Scientist: The surface to cover is a patch of helices and loops near the N-terminus of an amidohydrolase-related domain-containing protein from Rhodococcus opacus.

The target reads: MMFRHDDLTNLTYGDEVPSPDHVAMDPVLDFCAQNDAPISLHHDSSSVKMPDRHEYAGSLQRALERHPSTSVVWCHAGVSRQVVPSGQLDLVRGMIERHRNLTVELSWVLLDRIADESSADKDWVRLVARQPERFVVGTDAVARADTVDTRGRQIRTFLSALPASAAECVGFRNAEALWFG

Our 68-residue minibinder starts as: SRRRRRRRKRRKFLEEFVEVLEEFLEIFIEELKESSSSSSSMSETKKEFVEAVRSFIRALKRYLRRNQ

The predicted pose of the binder on its target:
């Protein structure tokens, strides 16, 4: 589901759209838990005007706490083209520490912050290597024809910087367990 | 067969998901009615969101009819 995301629902609507912790989401999140069905959430961590505040992370945290049996995948860790925050590494570290039902998808414009064609960010590699079961790569989010080869190279560069077992977890095993398991 | 059983489970899951999305809309619309007395511009933005969800529900229902 898409919440506060980029120029479609964050810039245009901001606080007007429901947050992940809105009471209307309770039956949706409970249904996902009851069926062992993970849910992908697109939810920017900050408003467009104040990108370093991470004030929208709180609603995701409340949803995760209220629904501990619901498996949630946080797409691109709340980074978008309009919301390019500082401190995303520390936010993600804290979120996965506090919320065991959270998986982070390394996808889309988040990939621009963690790898290029030749090297991967050392701090992101360390975070992912310590807890590889908490991350997946996003294949559908990189399926746009005009960016697919760039995203593919970023993913390969990042995965090649991980230990082999961590790269397998992040690259395919975690997604298999999450969506099929 | 396992494939036939998987298709029945998926269909049942999607039928229940449609009902859950309709419940989401009922709750959200009721909350919208309570808050609409305070701002009309906020109501218009929320109405656009509701219509997007309704459109998605209609698409799911069409998919389910075609794959009976």
């Amino acid at each position: 589901m898409m919440f506060r995301h980029d120029d479609l629902t964050n810039l245009t609507y901001g606080d007007e759209v429901p947050s992940p912790d809105h009471v209307a989401m309770d039956p949706v999140l409970d249904f996902c838990a009851q069926n062992d069905a993970p849910i992908s959430l697109h939810h920017d961590s900050s408003s467009v005007k104040m990108p370093d505040r991470h004030e929208y992370a709180g609603s995701l945290q409340r949803a995760l706490e209220r629904h501990p049996s619901t498996s949630v995948v946080w797409c691109h860790a709340g980074v978008s083209r309009q919301v390019v925050p500082s401190g995303q590494l520390d936010l993600v570290r804290g979120m996965i520490e506090r919320h065991r039902n959270l998986t982070v998808e390394l996808s889309w414009v988040l990939l621009d912050r963690i790898a290029d064609e030749s090297s991967a960010d050392k701090d992101w590699v360390r975070l992912v290597a310590r807890q590889p079961e908490r991350f997946v790569v996003g294949t559908d989010a990189v399926a746009r024809a005009d960016t697919v080869d760039t995203r593919g190279r970023q993913i390969r560069t990042f995965l090649s910087a991980l230990p082999a077992s961590a790269a397998e977890c992040v690259g395919f095993r975690n997604a298999e367990a999450l969506w099929f398991g | 067969s396992r494939r036939r059983r998987r298709r029945r489970k998926r269909r049942k899951f999607l039928e229940e998901f449609v009902e859950v999305l309709e419940e989401f809309l009922e709750i959200f619309i009721e909350e919208l009615k309570e808050s609409s007395s305070s701002s009309s511009s906020m109501s218009e933005t929320k109405k656009e969101f509701v219509e997007a969800v309704r459109s998605f529900i209609r698409a799911l229902k069409r998919y389910l009819r075609r794959n009976q």

Colleague: Every structure and binding effect here is computed by a model, and none is measured. Swaps are always in the binder, and each candidate is compared with the parent sequence, the best so far.

Scientist: Does F17V with F24G improve binding?

Colleague: No, predicted binding declines. In the parent's first helix, Phe17 meets target Phe31, while Phe24 rests on target Ala24, Met25 and Val28. The candidate has no reliable placement, perhaps because both swaps remove hydrophobic bulk.

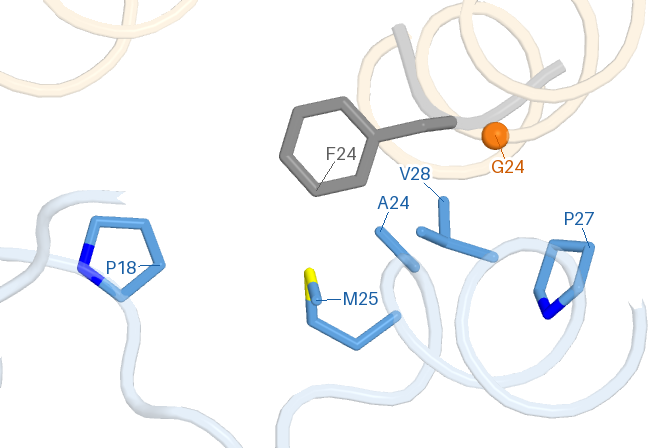
F24G near target Ala24, Met25 and Val28, with the old side chain gray, the new orange and target residues blue. Throughout, dashed lines are the polar contacts of just the one model drawn; only those that persist from model to model count as bonds in the text.

Scientist: Would F24W with E31I lose grip?

Colleague: Yes, its modelled grip loosens. Tryptophan may be too large for Phe24's place, but the first helix also loses Glu31, which touches target His22. With no trustworthy complex, the blame stays shared.

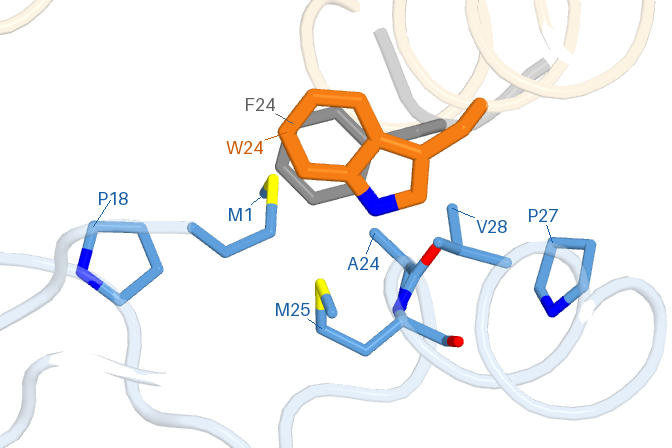
F24W beside target Ala24, Met25 and Val28.

Scientist: Should we expect improvement from F13Q, V20W and F28L?

Colleague: No, expect a decline. Along the first helix, Phe13 touches target Phe31 and Asn35, Val20 touches target Pro27, Val28 and Phe31, and Phe28 touches target Pro18 and His22. Reshaping all three leaves the docking uncertain.

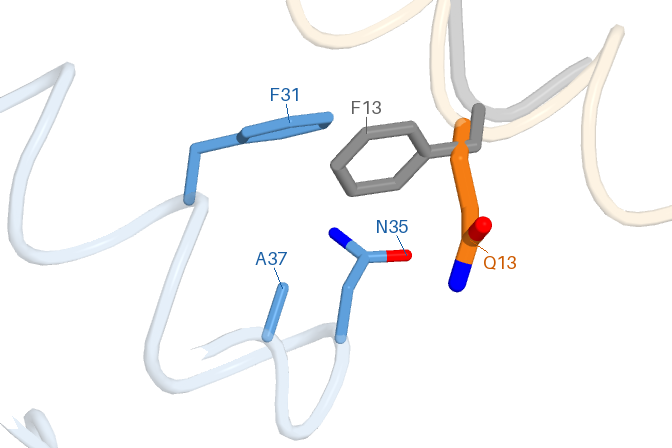
F13Q laid onto the earlier pose, near target Phe31, Asn35 and Ala37.

Scientist: Do F17L and E31V tighten or loosen binding?

Colleague: They tighten it in the prediction, and both carry forward. Binder Leu17 keeps target Phe31 and binder Val31 keeps target His22, while binder Thr45 loses target Glu16. That doesn't explain the gain, though an uncharged valine might sit more comfortably against the histidine ring.

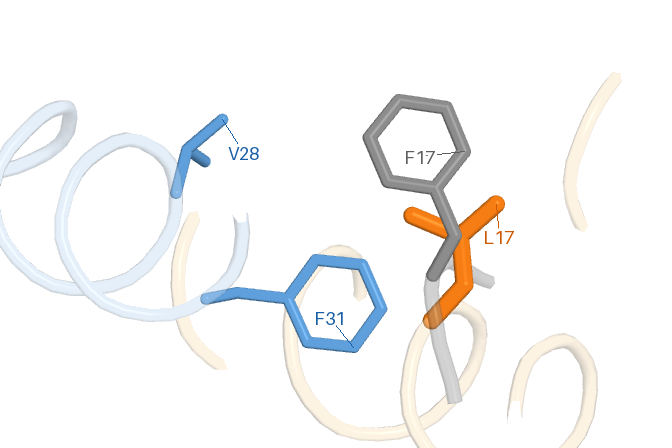
F17L beside target Val28 and Phe31.

Scientist: I only have budget for improvements. Does V20A with F49V qualify?

Colleague: It doesn't; computed binding goes down. Binder Ala20 keeps target Phe31 but gives up Pro27 and Val28. On the second helix, Phe49 grazes target Met1, whereas valine finds no lasting partner. The binder repositions, and a new hydrogen bond from its Glu16 to target Asn35 apparently doesn't compensate.

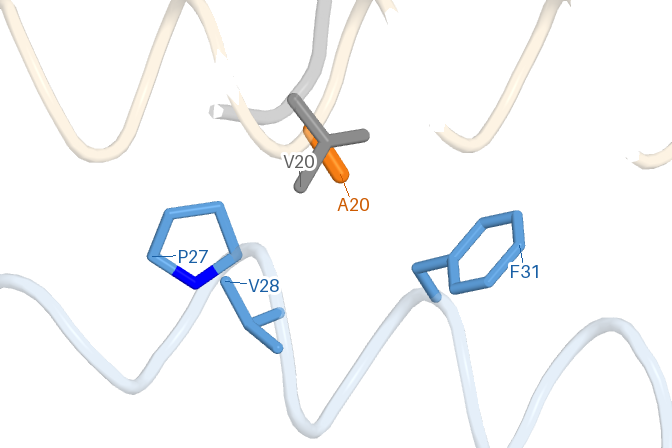
V20A facing target Pro27, Val28 and Phe31.

Scientist: Do E48A and F56R improve on the parent sequence?

Colleague: Yes, predicted binding improves, and both stay. Neither second-helix position holds the target consistently in the parent. Ala48 still doesn't, but Arg56 forms a salt bridge with target Asp7, and that charge pairing is the likeliest explanation. Binder Phe24 also gains target Pro18, and binder Phe49 gains target Val17.

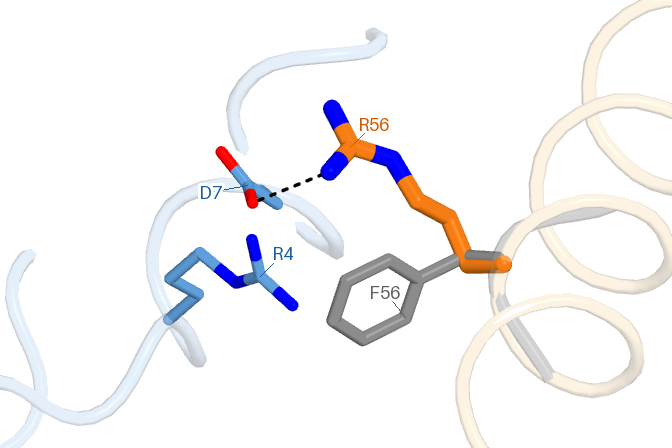
F56R near target Arg4 and Asp7, with the old binder laid onto the new pose.

Scientist: Would R10S with F24V lose grip?

Colleague: Yes, the modelled grip loosens sharply, with no dependable placement. Arg10, on the first helix, has no regular partner, whereas Phe24 spans target Pro18, Ala24, Met25 and Val28. I suspect valine is too short to fill that space.

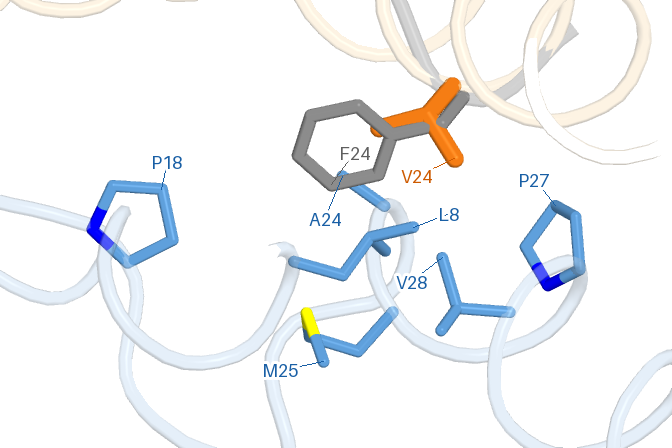
F24V amid target Pro18, Ala24, Met25 and Val28.

Scientist: Should we expect F24P alone to help?

Colleague: No, expect a steep decline, and the model can't settle on a complex. Proline removes the ring covering that same patch and breaks helical hydrogen bonding, so lost contact and a distorted helix could both contribute.

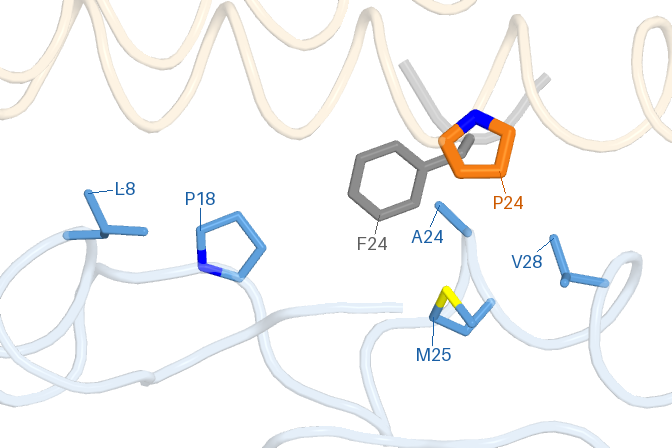
F24P near target Pro18, Ala24, Met25 and Val28.

Scientist: Is binding tightened or loosened by V31H and T45Y?

Colleague: Seemingly neither, by the prediction, so the parent sequence stands. Binder His31 meets target His22 as valine does. On the second helix, Thr45 touches target Glu16 in this parent, but tyrosine only brushes it, and the binder moves. The extra bulk appears to buy nothing.

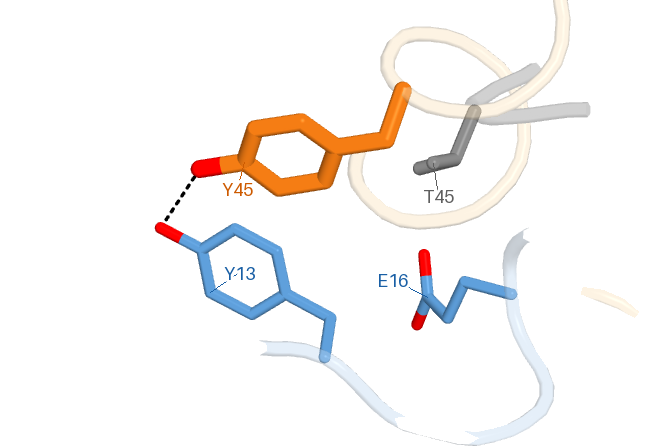
T45Y near target Tyr13 and Glu16.

Scientist: Do E16G, V20A and S35E earn a place in my budget?

Colleague: They do; computed binding goes up, and all three carry forward. In the first helix, Gly16 retains little of glutamate's contact with target Phe31, and Ala20 keeps that ring but loses target Val28. Position 35 stays disengaged either way. The contacts don't explain the gain, though smaller residues might let the helix settle more comfortably.

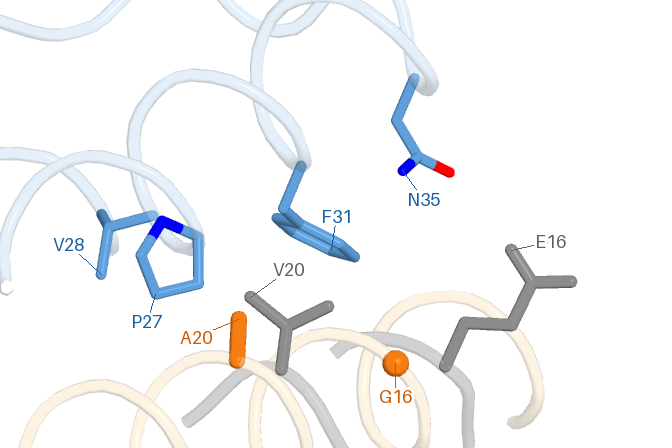
V20A and E16G near target Pro27, Val28, Phe31 and Asn35.

Scientist: Is binding better with L14A, A20V and E23D?

Colleague: No, it is predicted to decline. Binder Val20 regains target Pro27 and Val28, but the shorter Asp23 loses glutamate's contact with target Pro27, and the binder sits differently. Position 14, also on the first helix, engages the target in neither form, though leucine might support the fold. No single swap can take the blame.

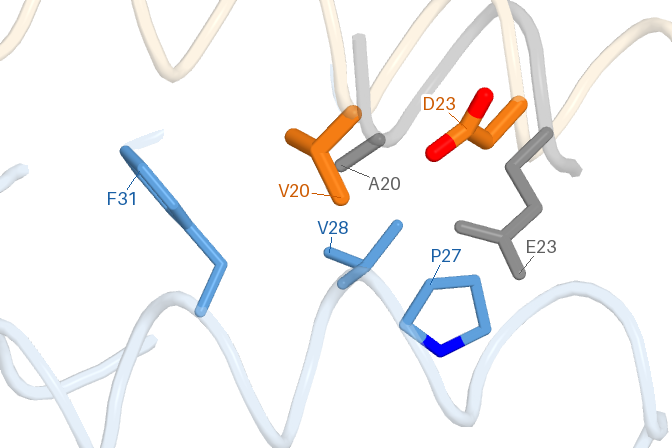
A20V and E23D facing target Pro27, Val28 and Phe31.

Scientist: Would K9R with F49Y lose grip?

Colleague: No, the modelled grip stays about the same, so we keep the parent. First-helix position 9 has no lasting partner either way. Binder Tyr49 covers target Tyr13, Val17 and Pro18 just as phenylalanine does, so its hydroxyl seems to add nothing.

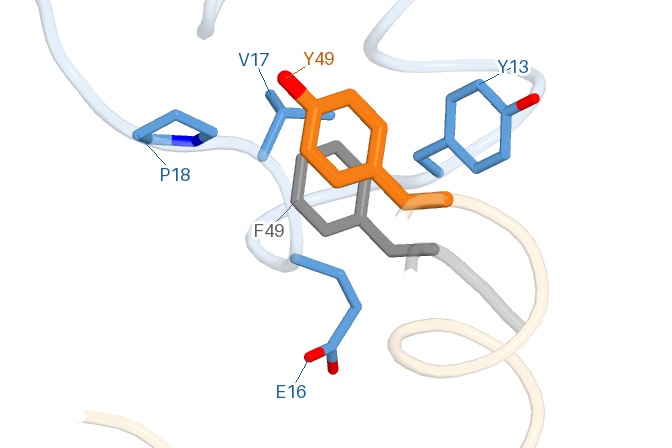
F49Y beside target Tyr13, Val17 and Pro18.

Scientist: Should we expect improvement from F49V by itself?

Colleague: Yes, improvement is expected, and it joins the parent sequence. Valine keeps target Pro18 and releases Tyr13 and Val17, while the binder repositions and its Leu17 gains target Phe3. Shedding the ring may allow a better overall seating. This swap and V20A lose as a pair in an earlier parent, so context evidently matters.

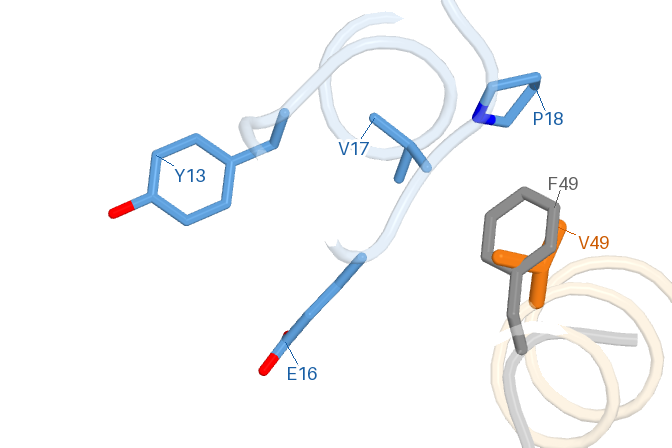
F49V beside target Tyr13, Val17 and Pro18.

Scientist: Do L17Q and I27F tighten or loosen binding?

Colleague: They loosen it greatly in the prediction, leaving no credible docking. Binder Leu17 lies against target Phe3 and Phe31, an oily setting for polar glutamine. Ile27, further along that helix, fits against target Val23, Ala24 and Pro27, where a ring may be crowded. Either could be responsible.

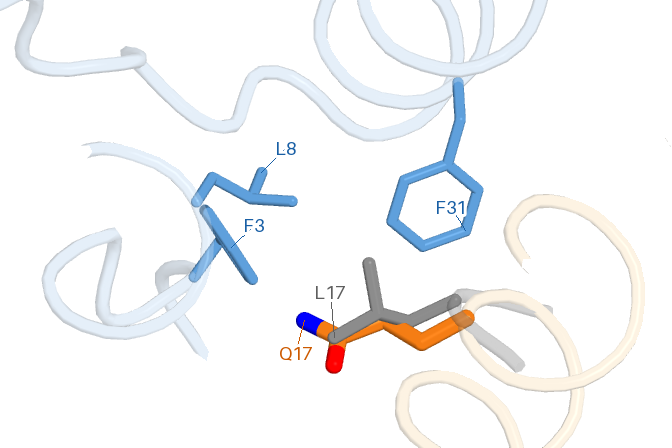
L17Q laid onto the earlier pose, near target Phe3, Leu8 and Phe31.

Scientist: Does F13W with I27V qualify for the budget?

Colleague: It doesn't; computed binding drops heavily. Binder Phe13 contacts target Phe3, Phe31, Asn35 and Ala37, but tryptophan keeps only Phe31 and Asn35. Binder Val27 keeps target Val23 and Ala24 but loses Pro27. Plausibly one side chain is too big and the other too small.

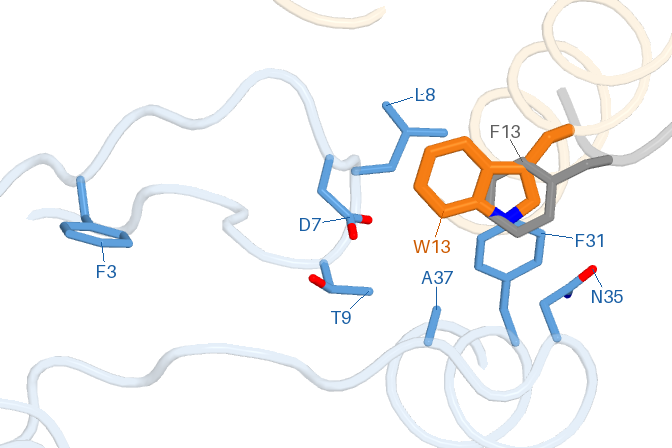
F13W near target Phe3, Phe31, Asn35 and Ala37.

Scientist: Which design is best overall?

Colleague: The one carrying E16G, F17L, V20A, E31V, S35E, E48A, F49V and F56R. It is predicted to bind far better than the start, with a confidently modelled interface.

Its sequence is: SRRRRRRRKRRKFLEGLVEALEEFLEIFIEVLKEESSSSSSMSETKKAVVEAVRSRIRALKRYLRRNQ

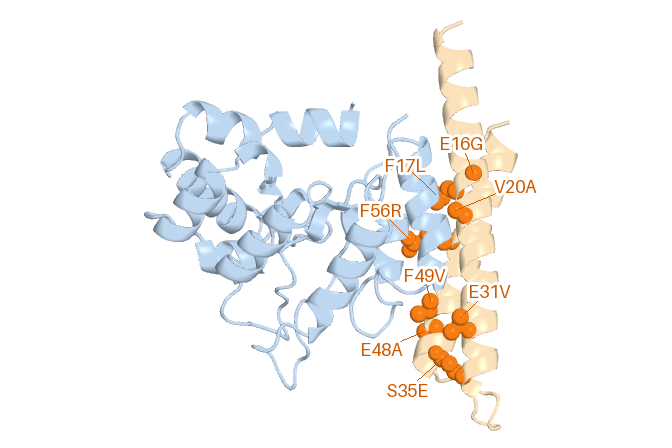
The final complex, with the target pale blue, the binder pale orange and side chains that differ from the start as orange spheres.

Scientist: So what does this target want from a binder?

Colleague: The predictions favor a closely fitted hydrophobic face on the first helix. Binder Phe13 and Leu17 cover target Phe3 and Phe31, with a small Ala20 alongside and Leu21 against target Leu8. Binder Phe24 rests on target Ala24, Met25 and Val28, binder Glu23 and Ile27 reach target Pro27, and binder Phe28 and Val31 meet target His22. On the second helix, they favor a compact Val49 against target Pro18 and a positive Arg56 opposite target Asp7.

They disfavor replacing binder Phe24, since every candidate that does so declines. Resizing binder Phe13 or Ile27, making Leu17 polar and shortening Glu23 also look risky, though those swaps only appear in combinations.